# Antibody recognition of a nuclear transport factor 2 family protein

The target was a nuclear transport factor 2 family protein from Pseudomonadota.

Target sequence (residues unprefixed): MQRTVHDYLKALEAGDADKAASLFIPDGWVESPFLGRLPVRQFIKKVAESSKGTKLTVHDVLVSAEGHLRAVAYYLYDWRLKDGSRVAFDCADVFNFDPSSGRIQSIVLVYDTHPVRGVVESKYP

Starting Fv (heavy chain H:, light chain L:, each numbered sequentially): VH: EVQLVESGGGLVQPGGSLRLSCAASGFTSSLYVWHWVRQAPGKGLEWVASIFPLFDVTSYADSVKGRFTISADTSKNTAYLQMNSLRAEDTAVYYCARTGNVLTELRTALVYWGQGTLVTVSS VL: DIQMTQSPSSLSASVGDRVTITCRASQSIGNYLAWYQQKPGKAPKLLIYSASSLQSGVPSRFSGSRSGTDFTLTISSLQPEDFATYYCQQGYRSVTILTFGQGTKVEIK

Modelled complex:
């Protein structure tokens, strides 16, 4: 689980849709607040197309204390957008794994919107 | 101050077409979602369509899917709604609205509203 | 599909009354709920976002709360300018798809 999570985050950072897709089952998906639920290739391509550069800094990879085939990647997403702006925010992506193959079945992306992160607050009217 | 101004409403026969525009003034980044919301006379608010220009992602209500197309020109701070195959039930005031920044808790709240443009579909 | 059921559809109240409007989601939507005020001939105005957070410039007599899938807008002491129609709106898990409640008209008694 932990190695697959790190490999996925590297593929996300690089915008490598084929590498990311190789880590999922064929019907695997990513769900995010921005894009909804998408097949992983489509998700990675959309994110890469919006970006002039992405840097991910892993804080931790957490596993289920209940023994579920589930992990959480906790990381900083540092994103340079195509409009020239730059934002950084913490993410907590929930990975669910397929028991028969050990490949990723789904990811649910969660990110921090807390208002004390004033840089984000100051960038909208 | 962000302001939204709709234009392009009017009287049209059933089966006809109209194109609505929504022009924003003030600072606008790509981290906002544009929405069209309509209100038939004496009725409530109905969400119609949205565009997230950063990803070029669009969504439509089932009632307009296949007939309406939302688009945006970020260089002009303008969103558009192309309405084809218009029906009598499309008669409404059409509001343009915009979310807060998608990285905040205002990401699904319509913070900015225009004053609306009337579309009347009548034979 | 997430449906938002708003109640009552209308109510009559006097200035100074405490007014409570309820919105129920057909499934869990977390705190992804907003409240709007609309006066006749005007565009809607955002009052509450994230179920309970007051939008800038909105009087403190307005408040929002959540209990499970039930959401409440409260006006603690109704003022003459508060006679309007109120809408809830959900935006659960997607920034691009929204659903409104049917509205609640608040009328002078």

However plausible, the structures and binding effects described here were computed, not measured.

## The heavy-chain loops at Phe34 and Trp79

The first mutant, H:p.Leu54Asn/H:p.Phe55Tyr/H:p.Asp56Ala, was predicted to bind far worse than the starting design, which remained the reference. In CDR-H2, H:Leu54 had rested against Ser50, Trp79 and Leu81, and H:Phe55 among Phe34, Leu35, Val47 and Trp79, while H:Asp56 had only grazed Lys46. The mutant could not be placed reliably. Added polarity may have suited this hydrophobic patch poorly, but no mutation was tested alone.

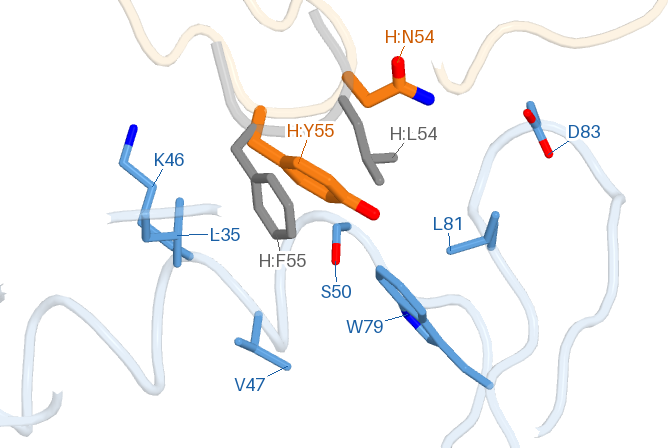
H:p.Leu54Asn/H:p.Phe55Tyr overlaid on the reference pose near Leu35, Trp79 and Leu81, with old side chains gray, new ones orange and target residues blue. The close-ups each come from a single predicted structure, whose polar contacts are dashed; the description keeps to bonds found in a majority of the models.

With H:p.Thr104Asn/H:p.Tyr112Lys in CDR-H3, predicted binding was essentially unchanged, and the reference stood. H:Asn104 brushed Thr113, as threonine had, and also Glu121. Neither residue at H:112 engaged the target steadily. Both sites appeared peripheral, although a backbone hydrogen bond between L:Val95 and Pro33 was lost.

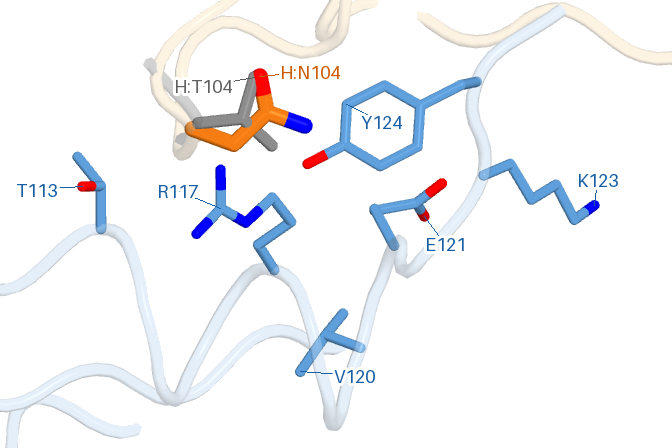
H:p.Thr104Asn near Thr113 and Glu121.

H:p.Leu54Thr/H:p.Phe55Val/H:p.Arg107Val was expected to leave affinity about the same and was not retained. The smaller H:Thr54 still reached Trp79 and Leu81, while H:Val55 kept Leu35, Ser50, Trp79 and the backbone hydrogen bond to Lys46. In CDR-H3, H:Val107 gave up arginine's packing against Pro33 and hydrogen bond to Tyr111. New contacts may have compensated, since H:Leu31 met Val87 and H:Glu105 paired its backbone with that of Thr113.

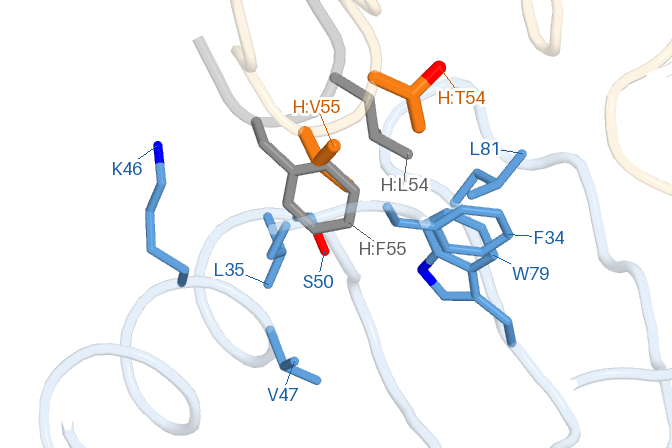
H:p.Leu54Thr/H:p.Phe55Val beside Leu35, Ser50, Trp79 and Leu81.

The calculation disfavored H:p.Ser30Thr/H:p.Phe52His/H:p.Arg98Trp, which was set aside. H:Ser30 in CDR-H1 had hydrogen-bonded to Asp83, H:Phe52 had lain against Phe34, and H:Arg98 had lacked a steady target partner. Histidine may have been a poorer neighbor for Phe34, but without a dependable model of the complex the cause stayed open.

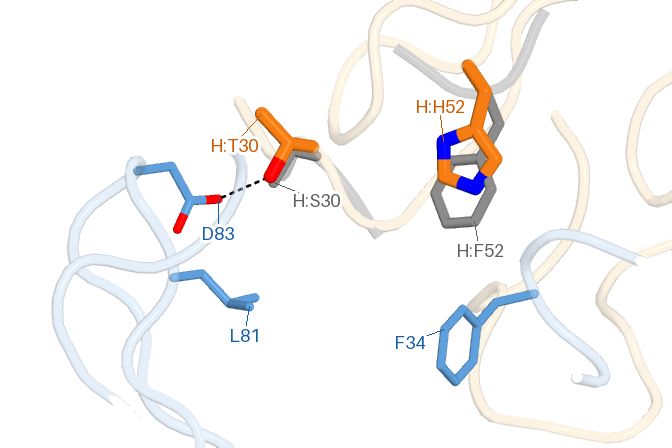
H:p.Ser30Thr/H:p.Phe52His with Phe34, Leu81 and Asp83.

## The flanks at Gly36, Asp83 and Thr113

H:p.Ser29Tyr/L:p.Ser94Lys was predicted to bind better and became the reference. In CDR-L3, L:Ser94 had scarcely reached Pro33, whereas the longer lysine lay against Gly36. H:Tyr29, like the serine before it, only skimmed Asp83. Elsewhere H:Leu31 gained Trp79 and Val87, and H:Glu105 hydrogen-bonded to His114, so the benefit may have been partly indirect.

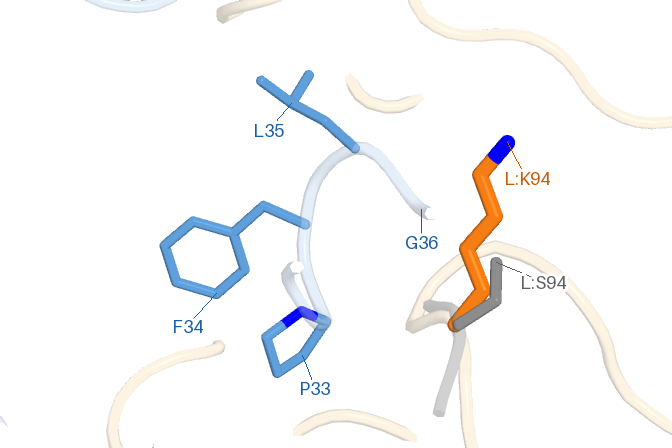
L:p.Ser94Lys alongside Pro33, Phe34, Leu35 and Gly36.

For H:p.Val57Lys/H:p.Thr104Gly/H:p.Glu105Tyr, predicted binding was greatly reduced, leaving the reference in place. H:Val57 had sat at the edge of Phe34 and Leu35, and H:Thr104 at the edge of Thr113. H:Glu105 had packed against Thr113 and His114, hydrogen-bonding to the latter. No reliable pose emerged. A charge beside nonpolar residues, a more flexible loop and the missing carboxylate were all possible causes.

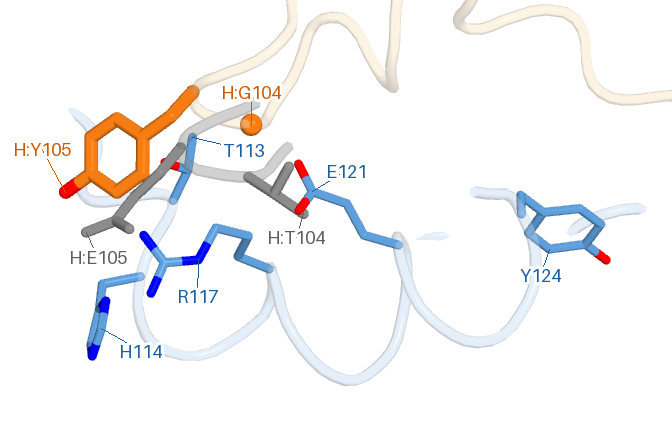
H:p.Thr104Gly/H:p.Glu105Tyr near Thr113, His114 and Arg117.

H:p.Ser30Thr/H:p.Leu31His/H:p.Glu105Asp was much less likely to bind, by the model, and was dropped. H:Leu31 had occupied a hydrophobic surface formed by Trp79, Leu81 and Val87, plausibly a poor setting for histidine. The other mutations could have disturbed the hydrogen bonds to Asp83 and His114, although the mutant's placement was too uncertain to tell.

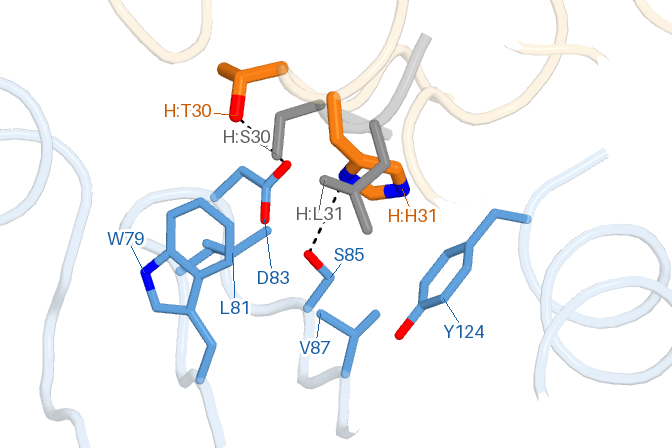
H:p.Ser30Thr/H:p.Leu31His among Trp79, Leu81, Asp83 and Val87.

H:p.Ser30Ile/H:p.Gly100Pro/L:p.Arg93Pro/L:p.Val95Pro was expected to enhance affinity and was carried forward. H:Ile30 exchanged serine's hydrogen bonding to Asp83 for packing along Leu81, Lys82 and Asp83. Lys82 also gained hydrogen bonds with the backbones of H:Pro53 and H:Leu54, and a salt bridge with H:Asp56.

In CDR-L3, L:Pro93 surrendered a salt bridge to Glu31. L:Pro95, lacking an amide hydrogen, kept Phe34 but lost the backbone bond to Pro33. H:100 made no steady contact before or after. The prolines may have helped by stiffening their loops, but their share could not be separated from the changes around Lys82.

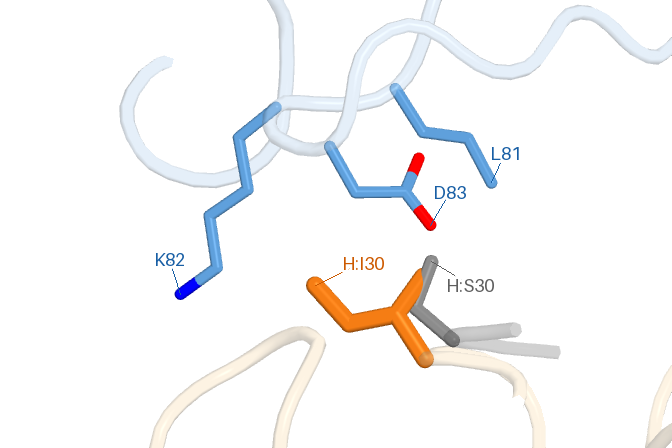
H:p.Ser30Ile beside Leu81, Lys82 and Asp83.

## CDR-H3 at Phe89 and Tyr111

Predicted binding was improved by H:p.Val102Ala/H:p.Leu103Met/H:p.Glu105Pro, which gave the next reference. H:Ala102 still touched Phe34, and H:Met103 took leucine's place against Phe34, Val87, Phe89 and Tyr111, although both positions lost backbone hydrogen bonds to Tyr111. H:Pro105 rested on Thr113, whereas glutamate had by then lain against Arg117. Farther away, H:Tyr29 reached Tyr124, H:Tyr32 bonded to the Pro125 backbone, and H:Phe52 regained Phe34, suggesting a better overall fit.

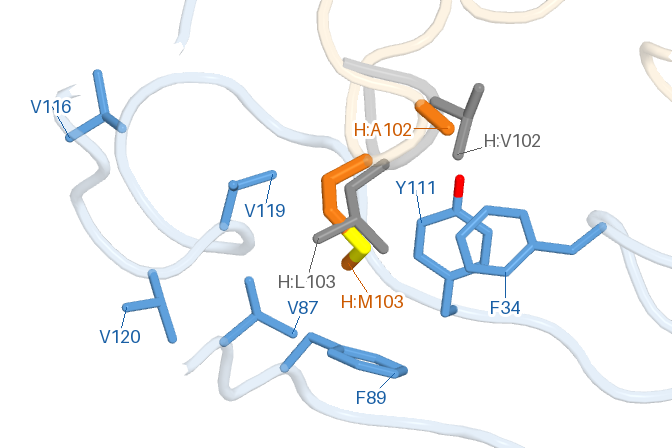
H:p.Val102Ala/H:p.Leu103Met with Phe34, Val87, Phe89 and Tyr111.

## The Lys82 loop and the target's C-terminal end

H:p.Leu54Ile/H:p.Pro105Ala/L:p.Pro93Leu was strongly disfavored by the calculation and was not kept. H:Ile54 packed against Lys82 but lost Trp79 and the backbone bond to Lys82. H:Ala105 barely reached Thr113, and L:Leu93 left Gly36. CDR-H1 also lost contacts with Tyr124 and Pro125. Altered branching at H:54 and the removal of both prolines may together have loosened the fit.

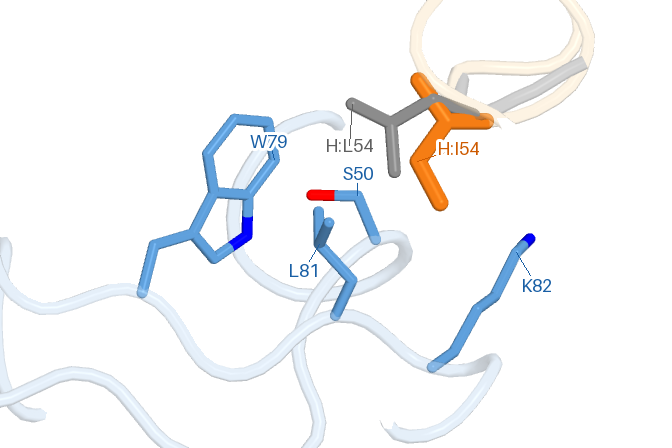
H:p.Leu54Ile near Ser50, Trp79, Leu81 and Lys82.

H:p.Asp56Tyr/H:p.Thr104Val was expected to reduce affinity sharply, so the reference held. H:Asp56 had formed the salt bridge to Lys82, which a neutral tyrosine could not supply, while H:Thr104 had merely grazed Tyr111. The lost charge seemed the likelier cause, though no trustworthy pose was available to support it.

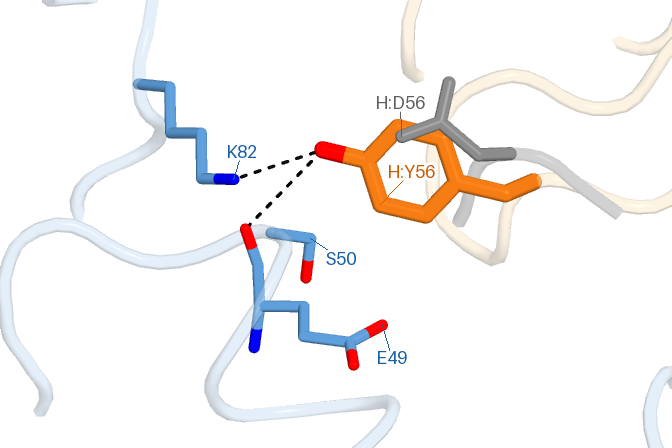
H:p.Asp56Tyr with Glu49, Ser50 and Lys82.

The mutant H:p.Phe52Pro/H:p.Asn101Thr/L:p.Tyr92Leu/L:p.Pro93Val was predicted to bind far worse and was discarded. It removed the H:Phe52 ring that had met Phe34, the L:Tyr92 side chain that had hydrogen-bonded to Glu31, and the proline beside Gly36. H:Asn101 had only lightly touched Tyr124 and Pro125. The new complex was too uncertain to apportion the loss.

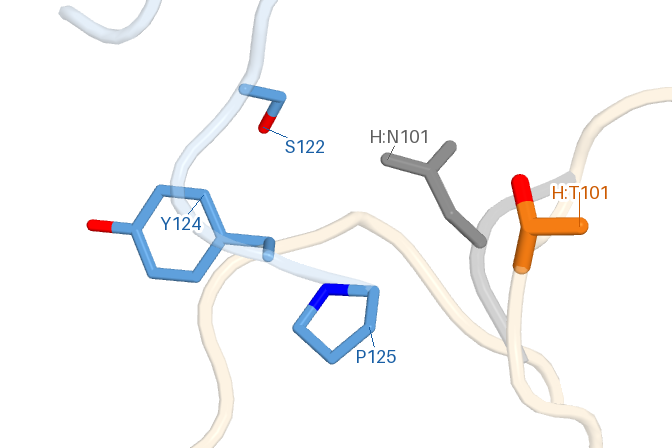
H:p.Asn101Thr overlaid on the reference pose near Ser122, Tyr124 and Pro125.

With H:p.Phe27Leu/H:p.Ile30Lys/H:p.Leu54Ile, predicted binding was greatly reduced, and the reference was retained. H:Phe27 had packed against Tyr124, and H:Ile30 against Lys82 and Asp83, but neither replacement held a steady contact. H:Ile54 kept only Leu81. Both mutants bearing this isoleucine thus lost the Trp79 contact at H:54 and CDR-H1 contacts with Tyr124 and Pro125, though neither isolated its effect.

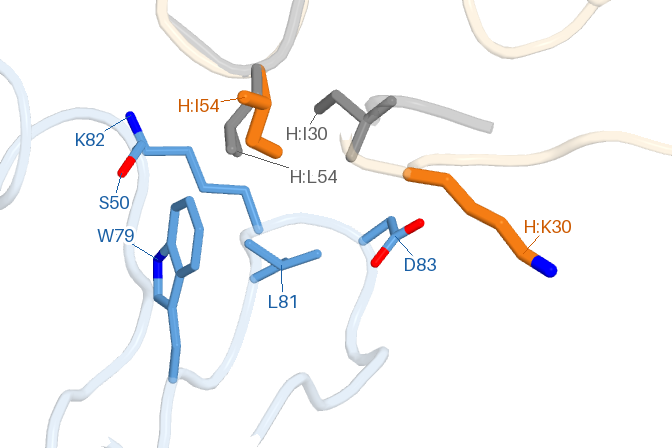
H:p.Ile30Lys/H:p.Leu54Ile beside Trp79, Leu81, Lys82 and Asp83.

## Around Pro33 and Tyr111

By the model, H:p.Ile30Thr/H:p.Asp56Glu/H:p.Arg107Lys was far less likely to bind, and it was not adopted. H:Arg107 had lain against Pro33 and Phe34 while hydrogen-bonding to Tyr111 and the Pro33 backbone. H:Ile30 and H:Asp56 had both engaged Lys82. Every charge was preserved, yet no convincing pose resulted, which suggested that shape and reach mattered. Valine had been tolerated at H:107 in an earlier background, so arginine could not be called indispensable.

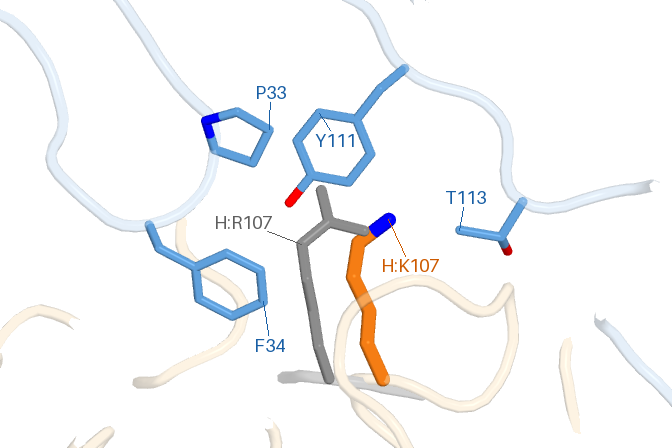
H:p.Arg107Lys near Pro33, Phe34 and Tyr111.

The calculation favored H:p.Met103Leu/H:p.Thr104Arg/L:p.Ile97Asp, making it the reference. The restored H:Leu103 kept methionine's hydrophobic partners, added Val120 and recovered the backbone bond to Tyr111. Where threonine had only brushed Tyr111, the long H:Arg104 reached Pro125. L:97 had no steady target contact in either form, and L:Lys94 left Gly36. Because each exchange between leucine and methionine had accompanied a predicted gain, neither residue was shown to be superior alone.

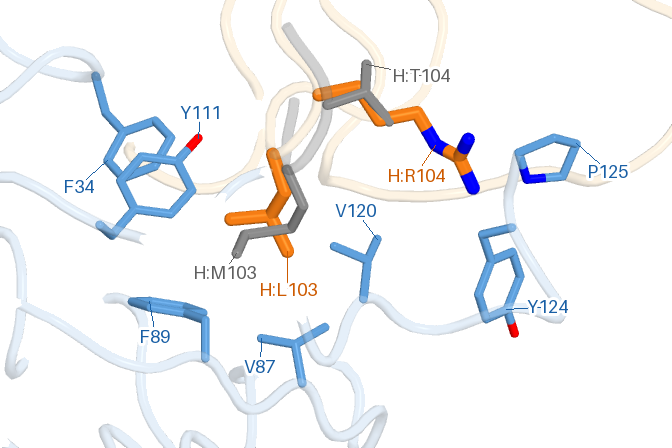
H:p.Met103Leu/H:p.Thr104Arg with Phe89, Tyr111, Val120 and Pro125.

## The interface as a whole

This last reference was the best design and was predicted to bind far better than the start.

Its sequence: VH: EVQLVESGGGLVQPGGSLRLSCAASGFTYILYVWHWVRQAPGKGLEWVASIFPLFDVTSYADSVKGRFTISADTSKNTAYLQMNSLRAEDTAVYYCARTPNALRPLRTALVYWGQGTLVTVSS VL: DIQMTQSPSSLSASVGDRVTITCRASQSIGNYLAWYQQKPGKAPKLLIYSASSLQSGVPSRFSGSRSGTDFTLTISSLQPEDFATYYCQQGYPKPTDLTFGQGTKVEIK

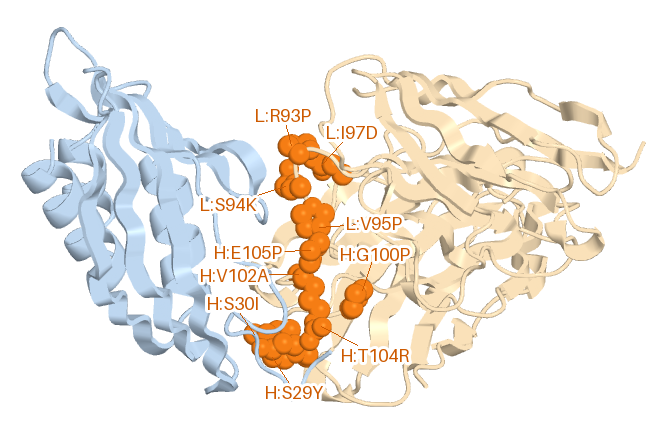
The final complex, with the target pale blue, the binder pale orange and side chains that differ from the start as orange spheres.

The predictions favored a hydrophobic center: leucine or methionine at H:103 against Phe34, Val87, Phe89 and Tyr111, H:Leu54 and H:Phe55 over Trp79, and H:Phe52 and L:Pro95 beside Phe34. Threonine at H:54 with valine at H:55 was tolerated in one combination.

Around that center they favored aromatic residues at H:27, H:29 and H:32 toward Tyr124 and Pro125, isoleucine at H:30 along the Lys82 loop, and H:Arg107 bonding to Tyr111. Prolines at H:100, H:105 and L:93, and long side chains at H:104 and L:94, belonged to favored combinations.

Disfavored combinations included asparagine or isoleucine at H:54, histidine at H:31, and every tested replacement of H:Phe52 or H:Asp56, although the latter's salt bridge was not among the final contacts. Since mutations always came in groups, these preferences remained inferences about individual positions.